A minibinder against leucine-rich repeat-containing protein 45-like isoform X1

An exposed strand edge beside a leucine-rich helix poses a double chemical problem: a binder has to cover greasy side chains while finding partners for the backbone groups it takes away from water. Here that site belongs to leucine-rich repeat-containing protein 45-like isoform X1, from Euteleostomi, and the binder has 83 residues.

The target sequence, possibly a single domain: MEDFRRTYLRLCKESGVEPQESMVARLQGGGAQGSSLDLSGQSLSAETCSVLARAFQRDTVFTEVLLSDCMLSEEGAKVLLSGLSGNTTVKVLDLKGNNLRSTGAEVLGKLLALNKTLRR

The starting binder: SDEDLSLEEVLDLVTRAQRRFARYLERHGPGAAIRFVRDDEEGYLLLELDGDDEEAAEVAALFNRAQRAAYSYMRRERERERQ

The two are predicted to dock like this:
Amino acid sequence: MEDFRRTYLRLCKESGVEPQESMVARLQGGGAQGSSLDLSGQSLSAETCSVLARAFQRDTVFTEVLLSDCMLSEEGAKVLLSGLSGNTTVKVLDLKGNNLRSTGAEVLGKLLALNKTLRR
Amino acid sequence: SDEDLSLEEVLDLVTRAQRRFARYLERHGPGAAIRFVRDDEEGYLLLELDGDDEEAAEVAALFNRAQRAAYSYMRRERERERQ
């Protein structure tokens, strides 16, 4: 089983994204245990959200992704949800405390296979 | 039924659900308990709101209704294109 911290660092390198030191520390400190990824309280940049979205598209072992109070931007949340719509393993996504006012519109668009069709 | 909605009807339902959800988030701010849970049979994500009142239940129900209607429409369109 691949260490998710190593996955994060590899995807950052592939994406040209500077790894967040606090993210590396969280992943070393048990933020990824078994099938649960708990990054609650961790500030996540939009770039890190993009990296996580790519990780979810590669068949991670996580069934639970907890992102409470992560200071998500609308862009970051949108990109995470887009990555999760292609994922088949994650069963629960928790976004409590991220003040996502316009996310409802983007969530429906990203979660629906109709996104390109409905845009007309 | 929602499984027979036209594209226009689906888009209207989606718009209503989006507006209702946005208003809920505005009223409850950063503390809104937002959770998405994957439907085991259909595979799309459904909204859960951690509230004890009817507003949270109604907002989630409307969002999930729109989700199901859109999924149903797309499934019917794929079937039509195969034929």
């Amino acid at each position: 089983m691949e260490d998710f911290r190593r996955t994060y660092l590899r995807l950052c390198k592939e994406s040209g994204v500077e790894p967040q030191e606090s993210m590396v520390a969280r992943l070393q400190g048990g933020g990824a245990q078994g099938s649960s990824l708990d990054l609650s309280g961790q500030s996540l940049s939009a770039e890190t959200c993009s990296v996580l979205a790519r990780a979810f598209q590669r068949d991670t072992v996580f069934t639970e992704v907890l992102l409470s109070d992560c200071m998500l931007s609308e862009e970051g949340a949108k990109v995470l949800l887009s990555g999760l719509s292609g994922n088949t393993t994650v069963k629960v996504l928790d976004l409590k405390g991220n003040n996502l006012r316009s996310t409802g519109a983007e969530v429906l668009g990203k979660l629906l296979a109709l996104n390109k069709t409905l845009r007309r | 039924s929602d499984e027979d909605l036209s594209l226009e009807e689906v888009l209207d339902l989606v718009t209503r659900a989006q507006r209702r959800f946005a208003r809920y988030l505005e009223r409850h701010g950063p503390g809104a308990a937002i959770r998405f849970v994957r439907d085991d049979e259909e595979g799309y994500l459904l909204l859960e709101l951690d509230g004890d009142d009817e507003e949270a239940a109604e907002v989630a129900a409307l969002f999930n209704r729109a989700q199901r209607a859109a999924y149903s429409y797309m499934r019917r369109e794929r079937e039509r294109e195969r034929q």

All structures and binding outcomes here are computational estimates, with no measurement behind them.

At the start, the binder's first strand pairs with target Lys91, Leu93 and Leu95, while its two helices lie against the stretch from target Arg101 to Leu118. Each trial mutates the template, meaning the best binder so far.

Trial 1 makes p.Met74Arg in the second helix, where methionine rests against target Ala113. The result is a better predicted binder and becomes the template. The arginine has no consistent target contact in this model, so contacts do not explain the gain; a charged side chain may simply suit the wet rim of the interface.

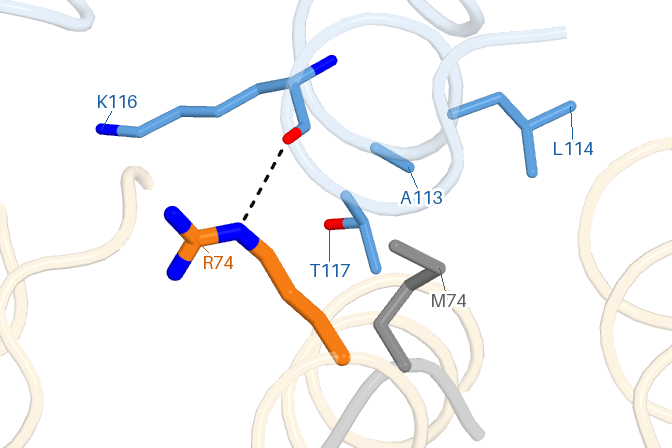
The p.Met74Arg site near target Ala113, Leu114 and Thr117, with the old side chain gray, the new one orange and target residues blue. Here and below, any dashes link polar atoms that lie close in one sampled model; the description keeps to bonds found in a majority of the models.

Trial 2 tries p.Ile34Leu + p.Phe36Tyr in the first strand. The original residues pair through their backbones with target Leu95 and Leu93, respectively, and the phenylalanine touches both leucines. This is a far poorer predicted binder, with no reliable placement on the target. Burying a hydroxyl or losing a strand-favoring branched residue could be responsible.

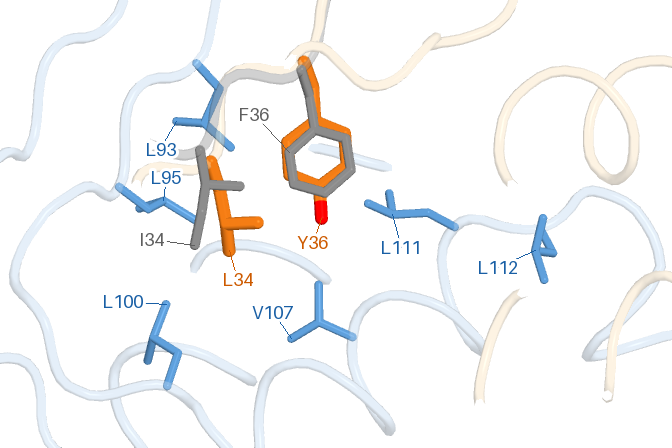
Mutations p.Ile34Leu + p.Phe36Tyr beside target Leu93, Leu95 and Leu111.

In trial 3, p.Arg35Tyr + p.Phe36Thr replaces an arginine lying against target Asp94 and the same phenylalanine over target Leu93 and Leu95. A much poorer predicted binder results, and its pose is uncertain. Threonine may be too small and polar for the leucines, although the tyrosine could share the blame.

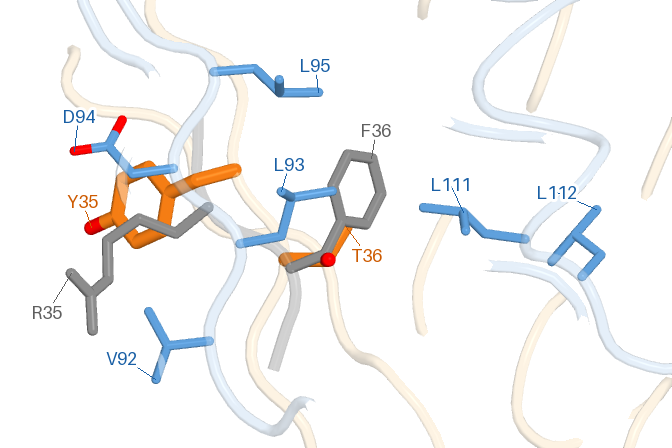
Mutations p.Arg35Tyr + p.Phe36Thr along target Val92 to Leu95.

Trial 4 combines p.Gln18Tyr + p.Arg38Tyr. The glutamine, in the first helix, touches target Gly109; the strand arginine pairs with target Lys91 and hydrogen-bonds to the target backbone at Leu84, Asn87 and Val90. The variant is a far poorer predicted binder and cannot be placed with confidence. Tyrosine cannot reproduce arginine's fan of hydrogen-bond donors, though neither mutation is tested alone.

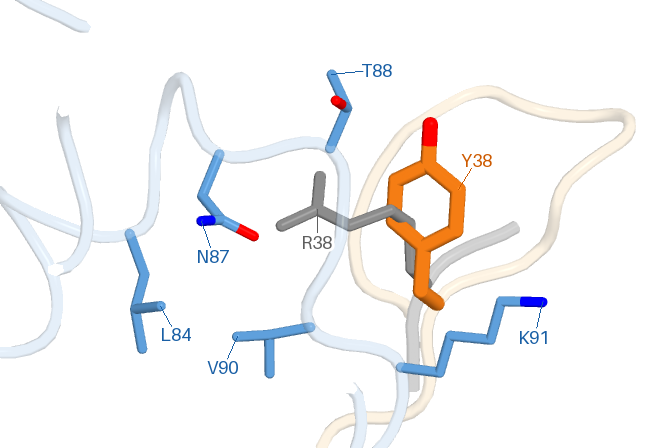
The p.Arg38Tyr site with target Leu84, Asn87, Val90 and Lys91.

Trial 5 changes both helices with p.Leu11Glu + p.Phe63Trp, where the old residues touch target Leu118 and Leu112, respectively. This gives a far better predicted binder, and both mutations enter the template. Binder Glu11 meets target Arg119, Trp63 spans target Leu111 and Leu112, and binder Glu26 picks up target Arg101 and Ser102. Charge pairing and broader hydrophobic cover are both plausible causes, and cannot be separated here.

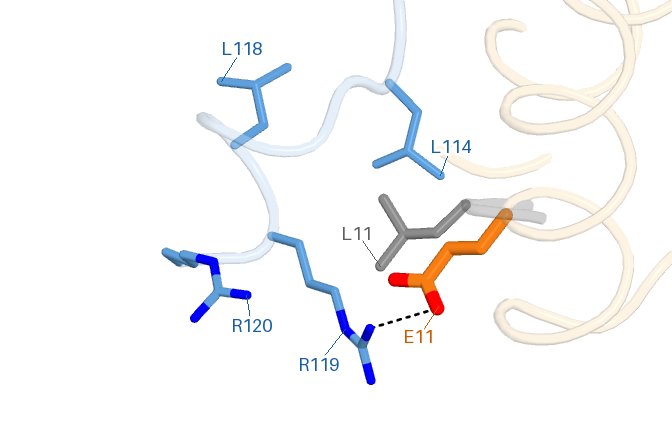
The p.Leu11Glu site with target Leu118, Arg119 and Arg120.

Trial 6 is p.Gln18Met. In this template the glutamine hydrogen-bonds to the backbone of target Ala105 and leans on target Leu112. The mutant is a much poorer predicted binder. Methionine reaches target Glu106, Gly109 and Leu112 but makes no hydrogen bond, suggesting that packing cannot stand in for the amide.

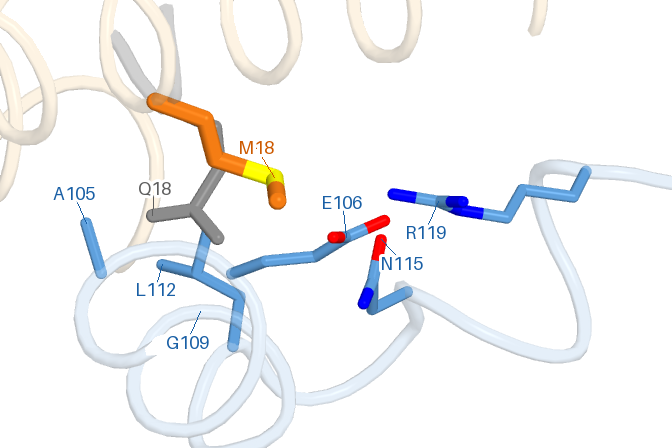
Mutation p.Gln18Met facing target Ala105, Glu106, Gly109 and Leu112.

Trial 7 introduces p.Pro30Ser + p.Gln67Asn. The loop proline touches target Asn99, and the second-helix glutamine lies on target Leu112 while bonding to the backbones of target Leu111 and Ala113. Together they make a far poorer predicted binder. Ser30 adds a backbone hydrogen bond to target Asn99, but Asn67 loses the bond to Leu111, and binder Gln18 loses its own. The shorter amide probably lacks reach, though a looser loop may also cost something.

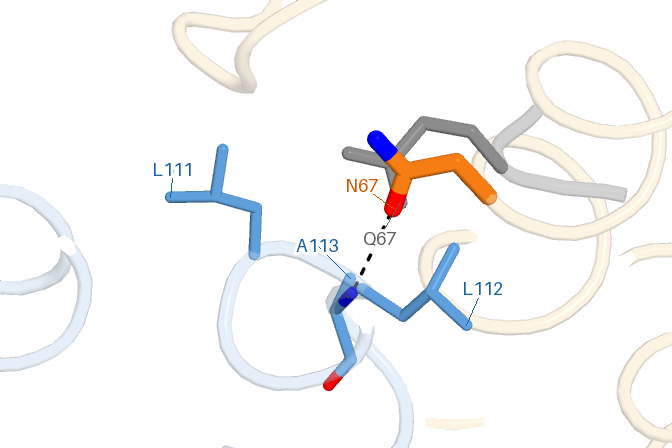
The p.Gln67Asn site with target Leu111, Leu112 and Ala113.

In trial 8, p.Phe21Tyr adds a hydroxyl to a first-helix ring seated on target Ala105 and Leu108. It yields a far poorer predicted binder. There is no dependable pose to inspect, but this nonpolar patch may offer the hydroxyl neither room nor a partner.

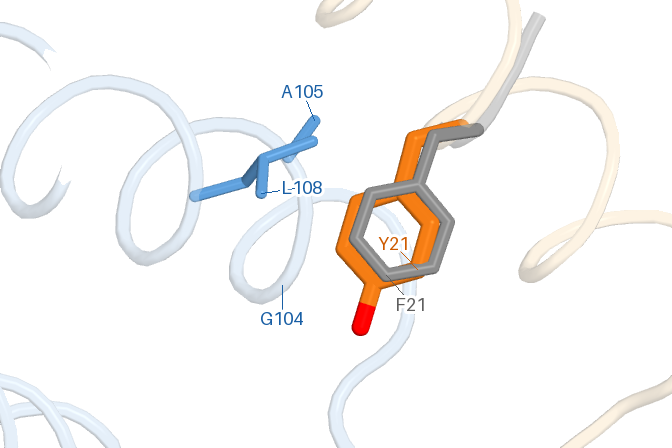
Mutation p.Phe21Tyr over target Gly104, Ala105 and Leu108.

Trial 9 makes p.Ala22Ile, one residue along, where alanine sits against target Ser102. This design is a much poorer predicted binder. Isoleucine contacts target Ala105 instead, while binder Phe21 and Leu25 both lose that residue, so the added bulk seems to wedge its neighbors away.

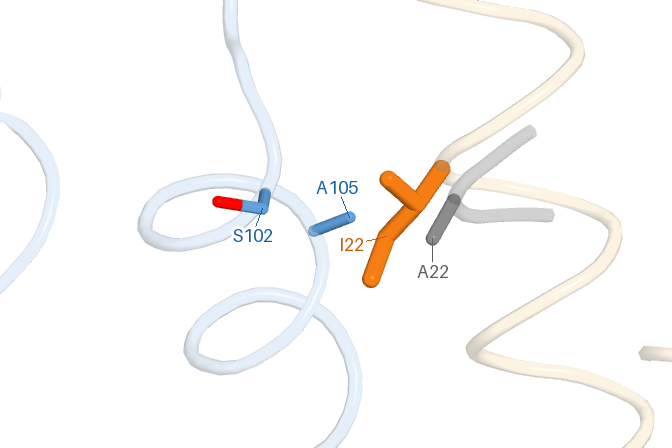
Mutation p.Ala22Ile near target Ser102 and Ala105.

Trial 10 brings p.Ile34Val + p.Phe36Leu to the paired strand. The isoleucine touches target Leu100 and Leu108, and the phenylalanine target Leu93, Leu95, Leu108 and Leu111. The pair gives a better predicted binder and is carried forward. Backbone pairing survives, with Val34 on target Leu100 and Leu36 on target Leu93 and Leu108. Packing is less extensive, so perhaps smaller nonpolar residues let the strand settle more comfortably; neither can be credited alone.

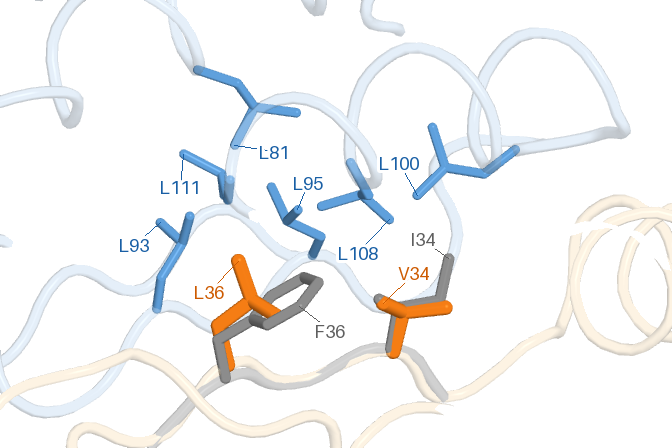
Mutations p.Ile34Val + p.Phe36Leu among target Leu93, Leu95, Leu100 and Leu108.

Trial 11 tests p.Gln18Ile, with the glutamine still bonded to the backbone of target Ala105 and touching Leu112. The outcome is a far poorer predicted binder. Isoleucine shifts onto target Glu106 and Gly109 and, like methionine, has no side-chain donor, which is the likely problem.

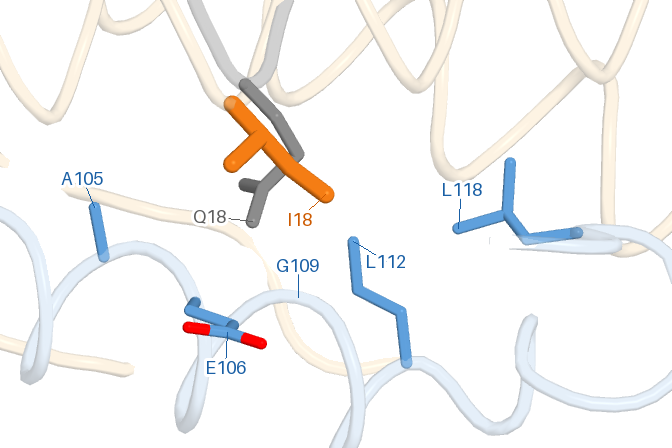
Mutation p.Gln18Ile against target Ala105, Glu106, Gly109 and Leu112.

Trial 12 uses p.Gln18Ile + p.Glu26Asp, replacing that glutamine along with a first-helix glutamate that forms a salt bridge with target Arg101 and hydrogen bonds with target Ser102. This too is a far poorer predicted binder. Ile18 again meets target Glu106 and Gly109, and Asp26 keeps only a bond to the target's Ser102 backbone. Judging by trial 11, the isoleucine could account for the drop by itself.

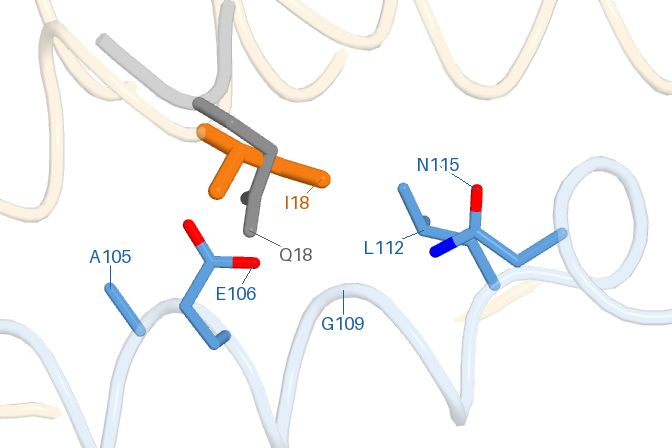
The p.Gln18Ile site with target Ala105, Glu106, Gly109 and Asn115.

In trial 13, p.Gly31Asp alters a loop glycine that just grazes target Lys96. Predicted binding is essentially unchanged, and the template stays. Aspartate only brushes target Lys96 and Gly97, so its charge apparently finds little to do.

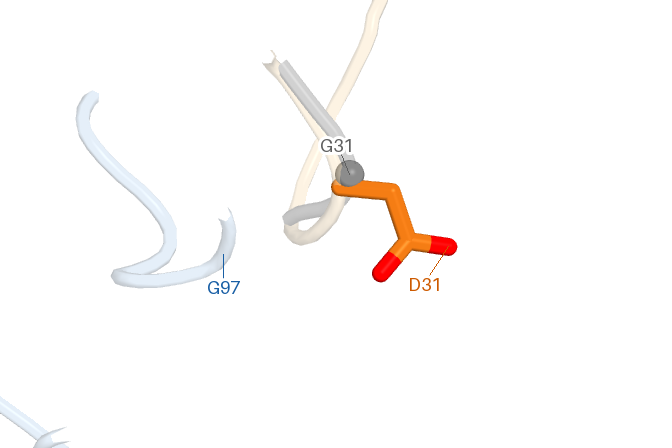
Mutation p.Gly31Asp next to target Gly97.

Trial 14, p.Gln67Ala, replaces the glutamine that lies on target Leu112 and bonds to the backbone on either side. What emerges is a much poorer predicted binder. Alanine scarcely reaches target Leu112, and binder Gln18 also loses its hold on target Ala105 and Leu112. The long amide may therefore help seat both helices.

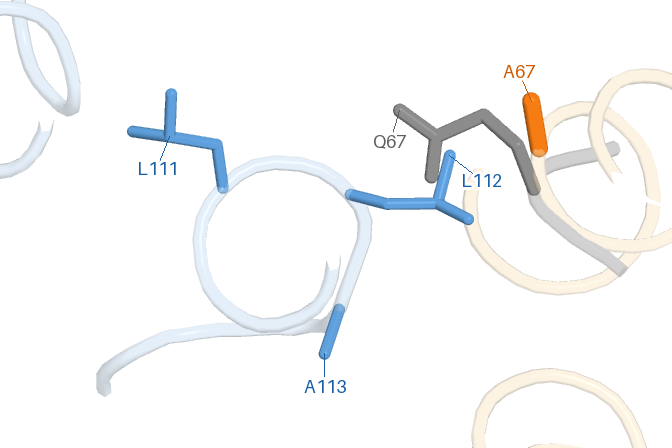
Mutation p.Gln67Ala beside target Leu111, Leu112 and Ala113.

Trial 15 joins p.Glu26Asp + p.Gly31Asp, changing the glutamate on target Arg101 and Ser102 and the glycine near target Lys96. It is about as good a predicted binder as the template, which is retained. Asp26 gives up the salt bridge but still touches target Ser102 and bonds to its backbone, while Asp31 makes no lasting contact. That salt bridge looks dispensable.

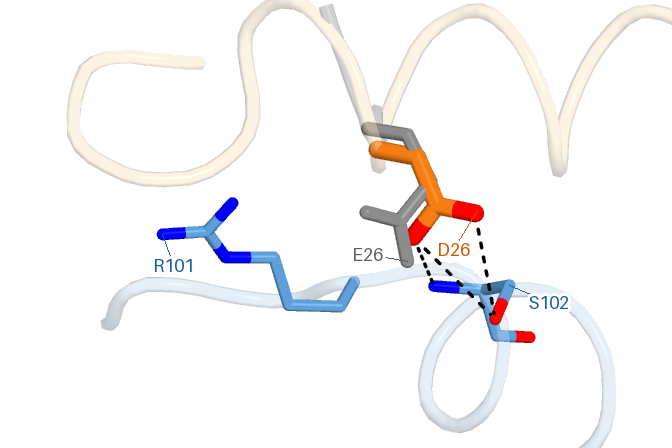
The p.Glu26Asp site with target Arg101 and Ser102.

Trial 16 applies p.Phe21Leu to the ring on target Ala105 and Leu108. The prediction hardly moves, so the template stands. Leucine covers the same two residues, suggesting that nonpolar cover matters more than aromaticity. Binder Gln18 loses its hydrogen bond here without evident penalty, a caution against explaining that position by one bond alone.

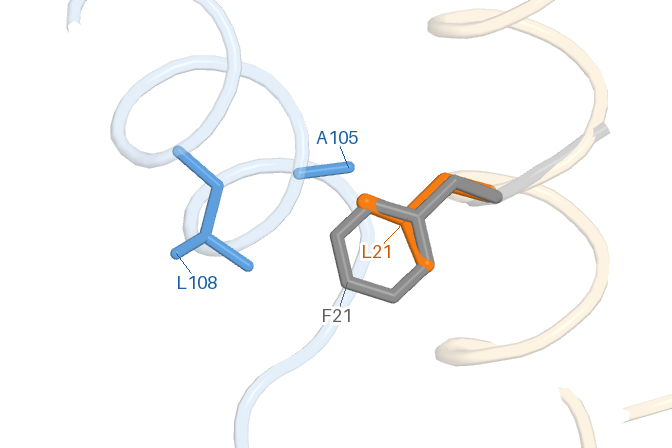
Mutation p.Phe21Leu over target Ala105 and Leu108.

Trial 17 is p.Thr15Arg + p.Glu26Asp, both in the first helix. The threonine has no regular target partner, whereas the glutamate engages target Arg101 and Ser102. The variant is a comparable predicted binder and is not adopted. Arg15 reaches target Arg120, and Asp26 keeps hydrogen bonds to both partners without the salt bridge. Contact between like charges probably offers little.

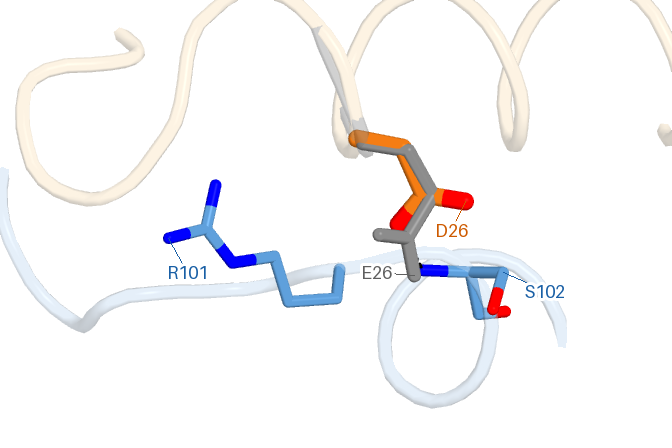
Mutation p.Glu26Asp alongside target Arg101 and Ser102.

In trial 18, p.Gln18Ala puts a methyl group where glutamine meets target Ala105 and Leu112. It makes a far poorer predicted binder. Alanine only skims target Ala105, Leu108 and Gly109, and binder Phe21 and Leu25 lose contact with target Ala105. Since larger nonpolar residues also fare badly, the position seems to need glutamine's combination of shape and polarity.

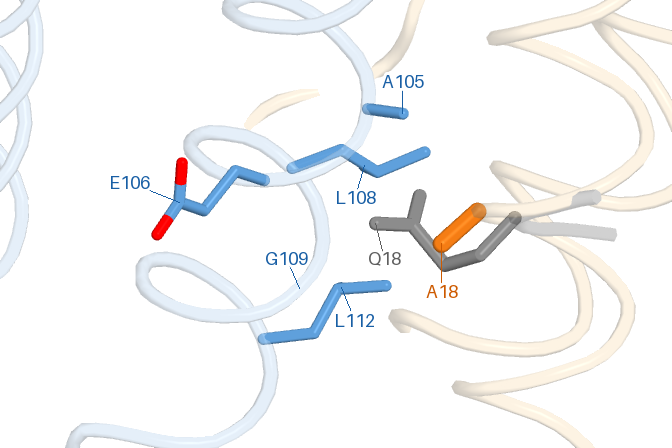
Mutation p.Gln18Ala opposite target Ala105, Leu108, Gly109 and Leu112.

Trial 19 makes p.Leu25Ala, at a first-helix leucine touching target Leu100, Arg101 and Ala105. The mutant is a poorer predicted binder. Alanine retains only target Arg101, and binder Gln18 loses its hydrogen bond, so the leucine probably fills a space that steadies the helix.

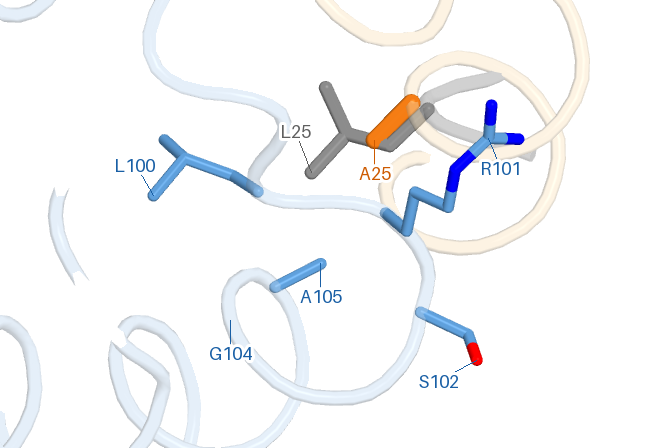
Mutation p.Leu25Ala near target Leu100, Arg101 and Ala105.

The best design overall is the template from trial 10, carrying p.Leu11Glu + p.Ile34Val + p.Phe36Leu + p.Phe63Trp + p.Met74Arg. It is a far better predicted binder than the start, and its interface is modelled with confidence. In that model, binder Glu11 forms a salt bridge with target Arg119, and binder Arg74 bonds to the backbone of target Ala113 and touches Leu118.

Its sequence: SDEDLSLEEVEDLVTRAQRRFARYLERHGPGAAVRLVRDDEEGYLLLELDGDDEEAAEVAALWNRAQRAAYSYRRRERERERQ

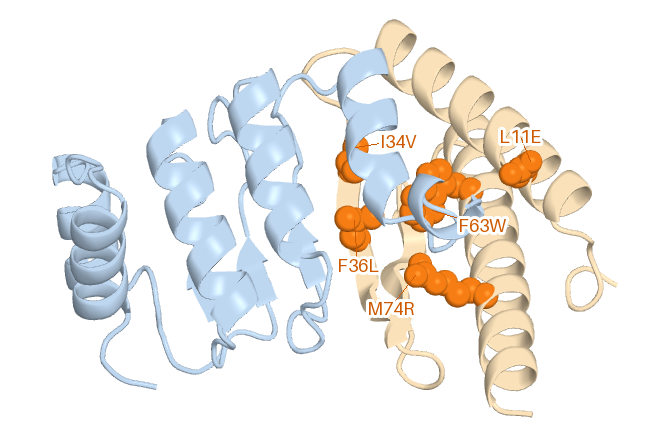
The whole final complex, with the target pale blue, the binder pale orange and side chains that differ from the start as orange spheres.

For this target, the predictions favor a binder that satisfies exposed backbone around a closely fitted nonpolar center. Binder Gln18 and Gln67 supply long amides to the target backbone at Ala105, Leu111 and Ala113. The binder strand pairs with target Lys91, Leu93 and Leu95, using compact Val34 and Leu36 against the leucines and Arg38 to reach the adjoining loop. The first helix does best with phenylalanine or leucine at 21, a small residue at 22 and leucine at 25. Binder Glu11 and Trp63 are favored as a pair, as is arginine alone at 74, while 26 accepts either acid and 15 and 31 tolerate the changes tried.

The predictions argue against replacing either glutamine, adding a hydroxyl at binder position 21, enlarging 22 or trimming 25. Polar residues at 36 and loss of Arg38 also look unfavorable, though that evidence comes only from paired mutations.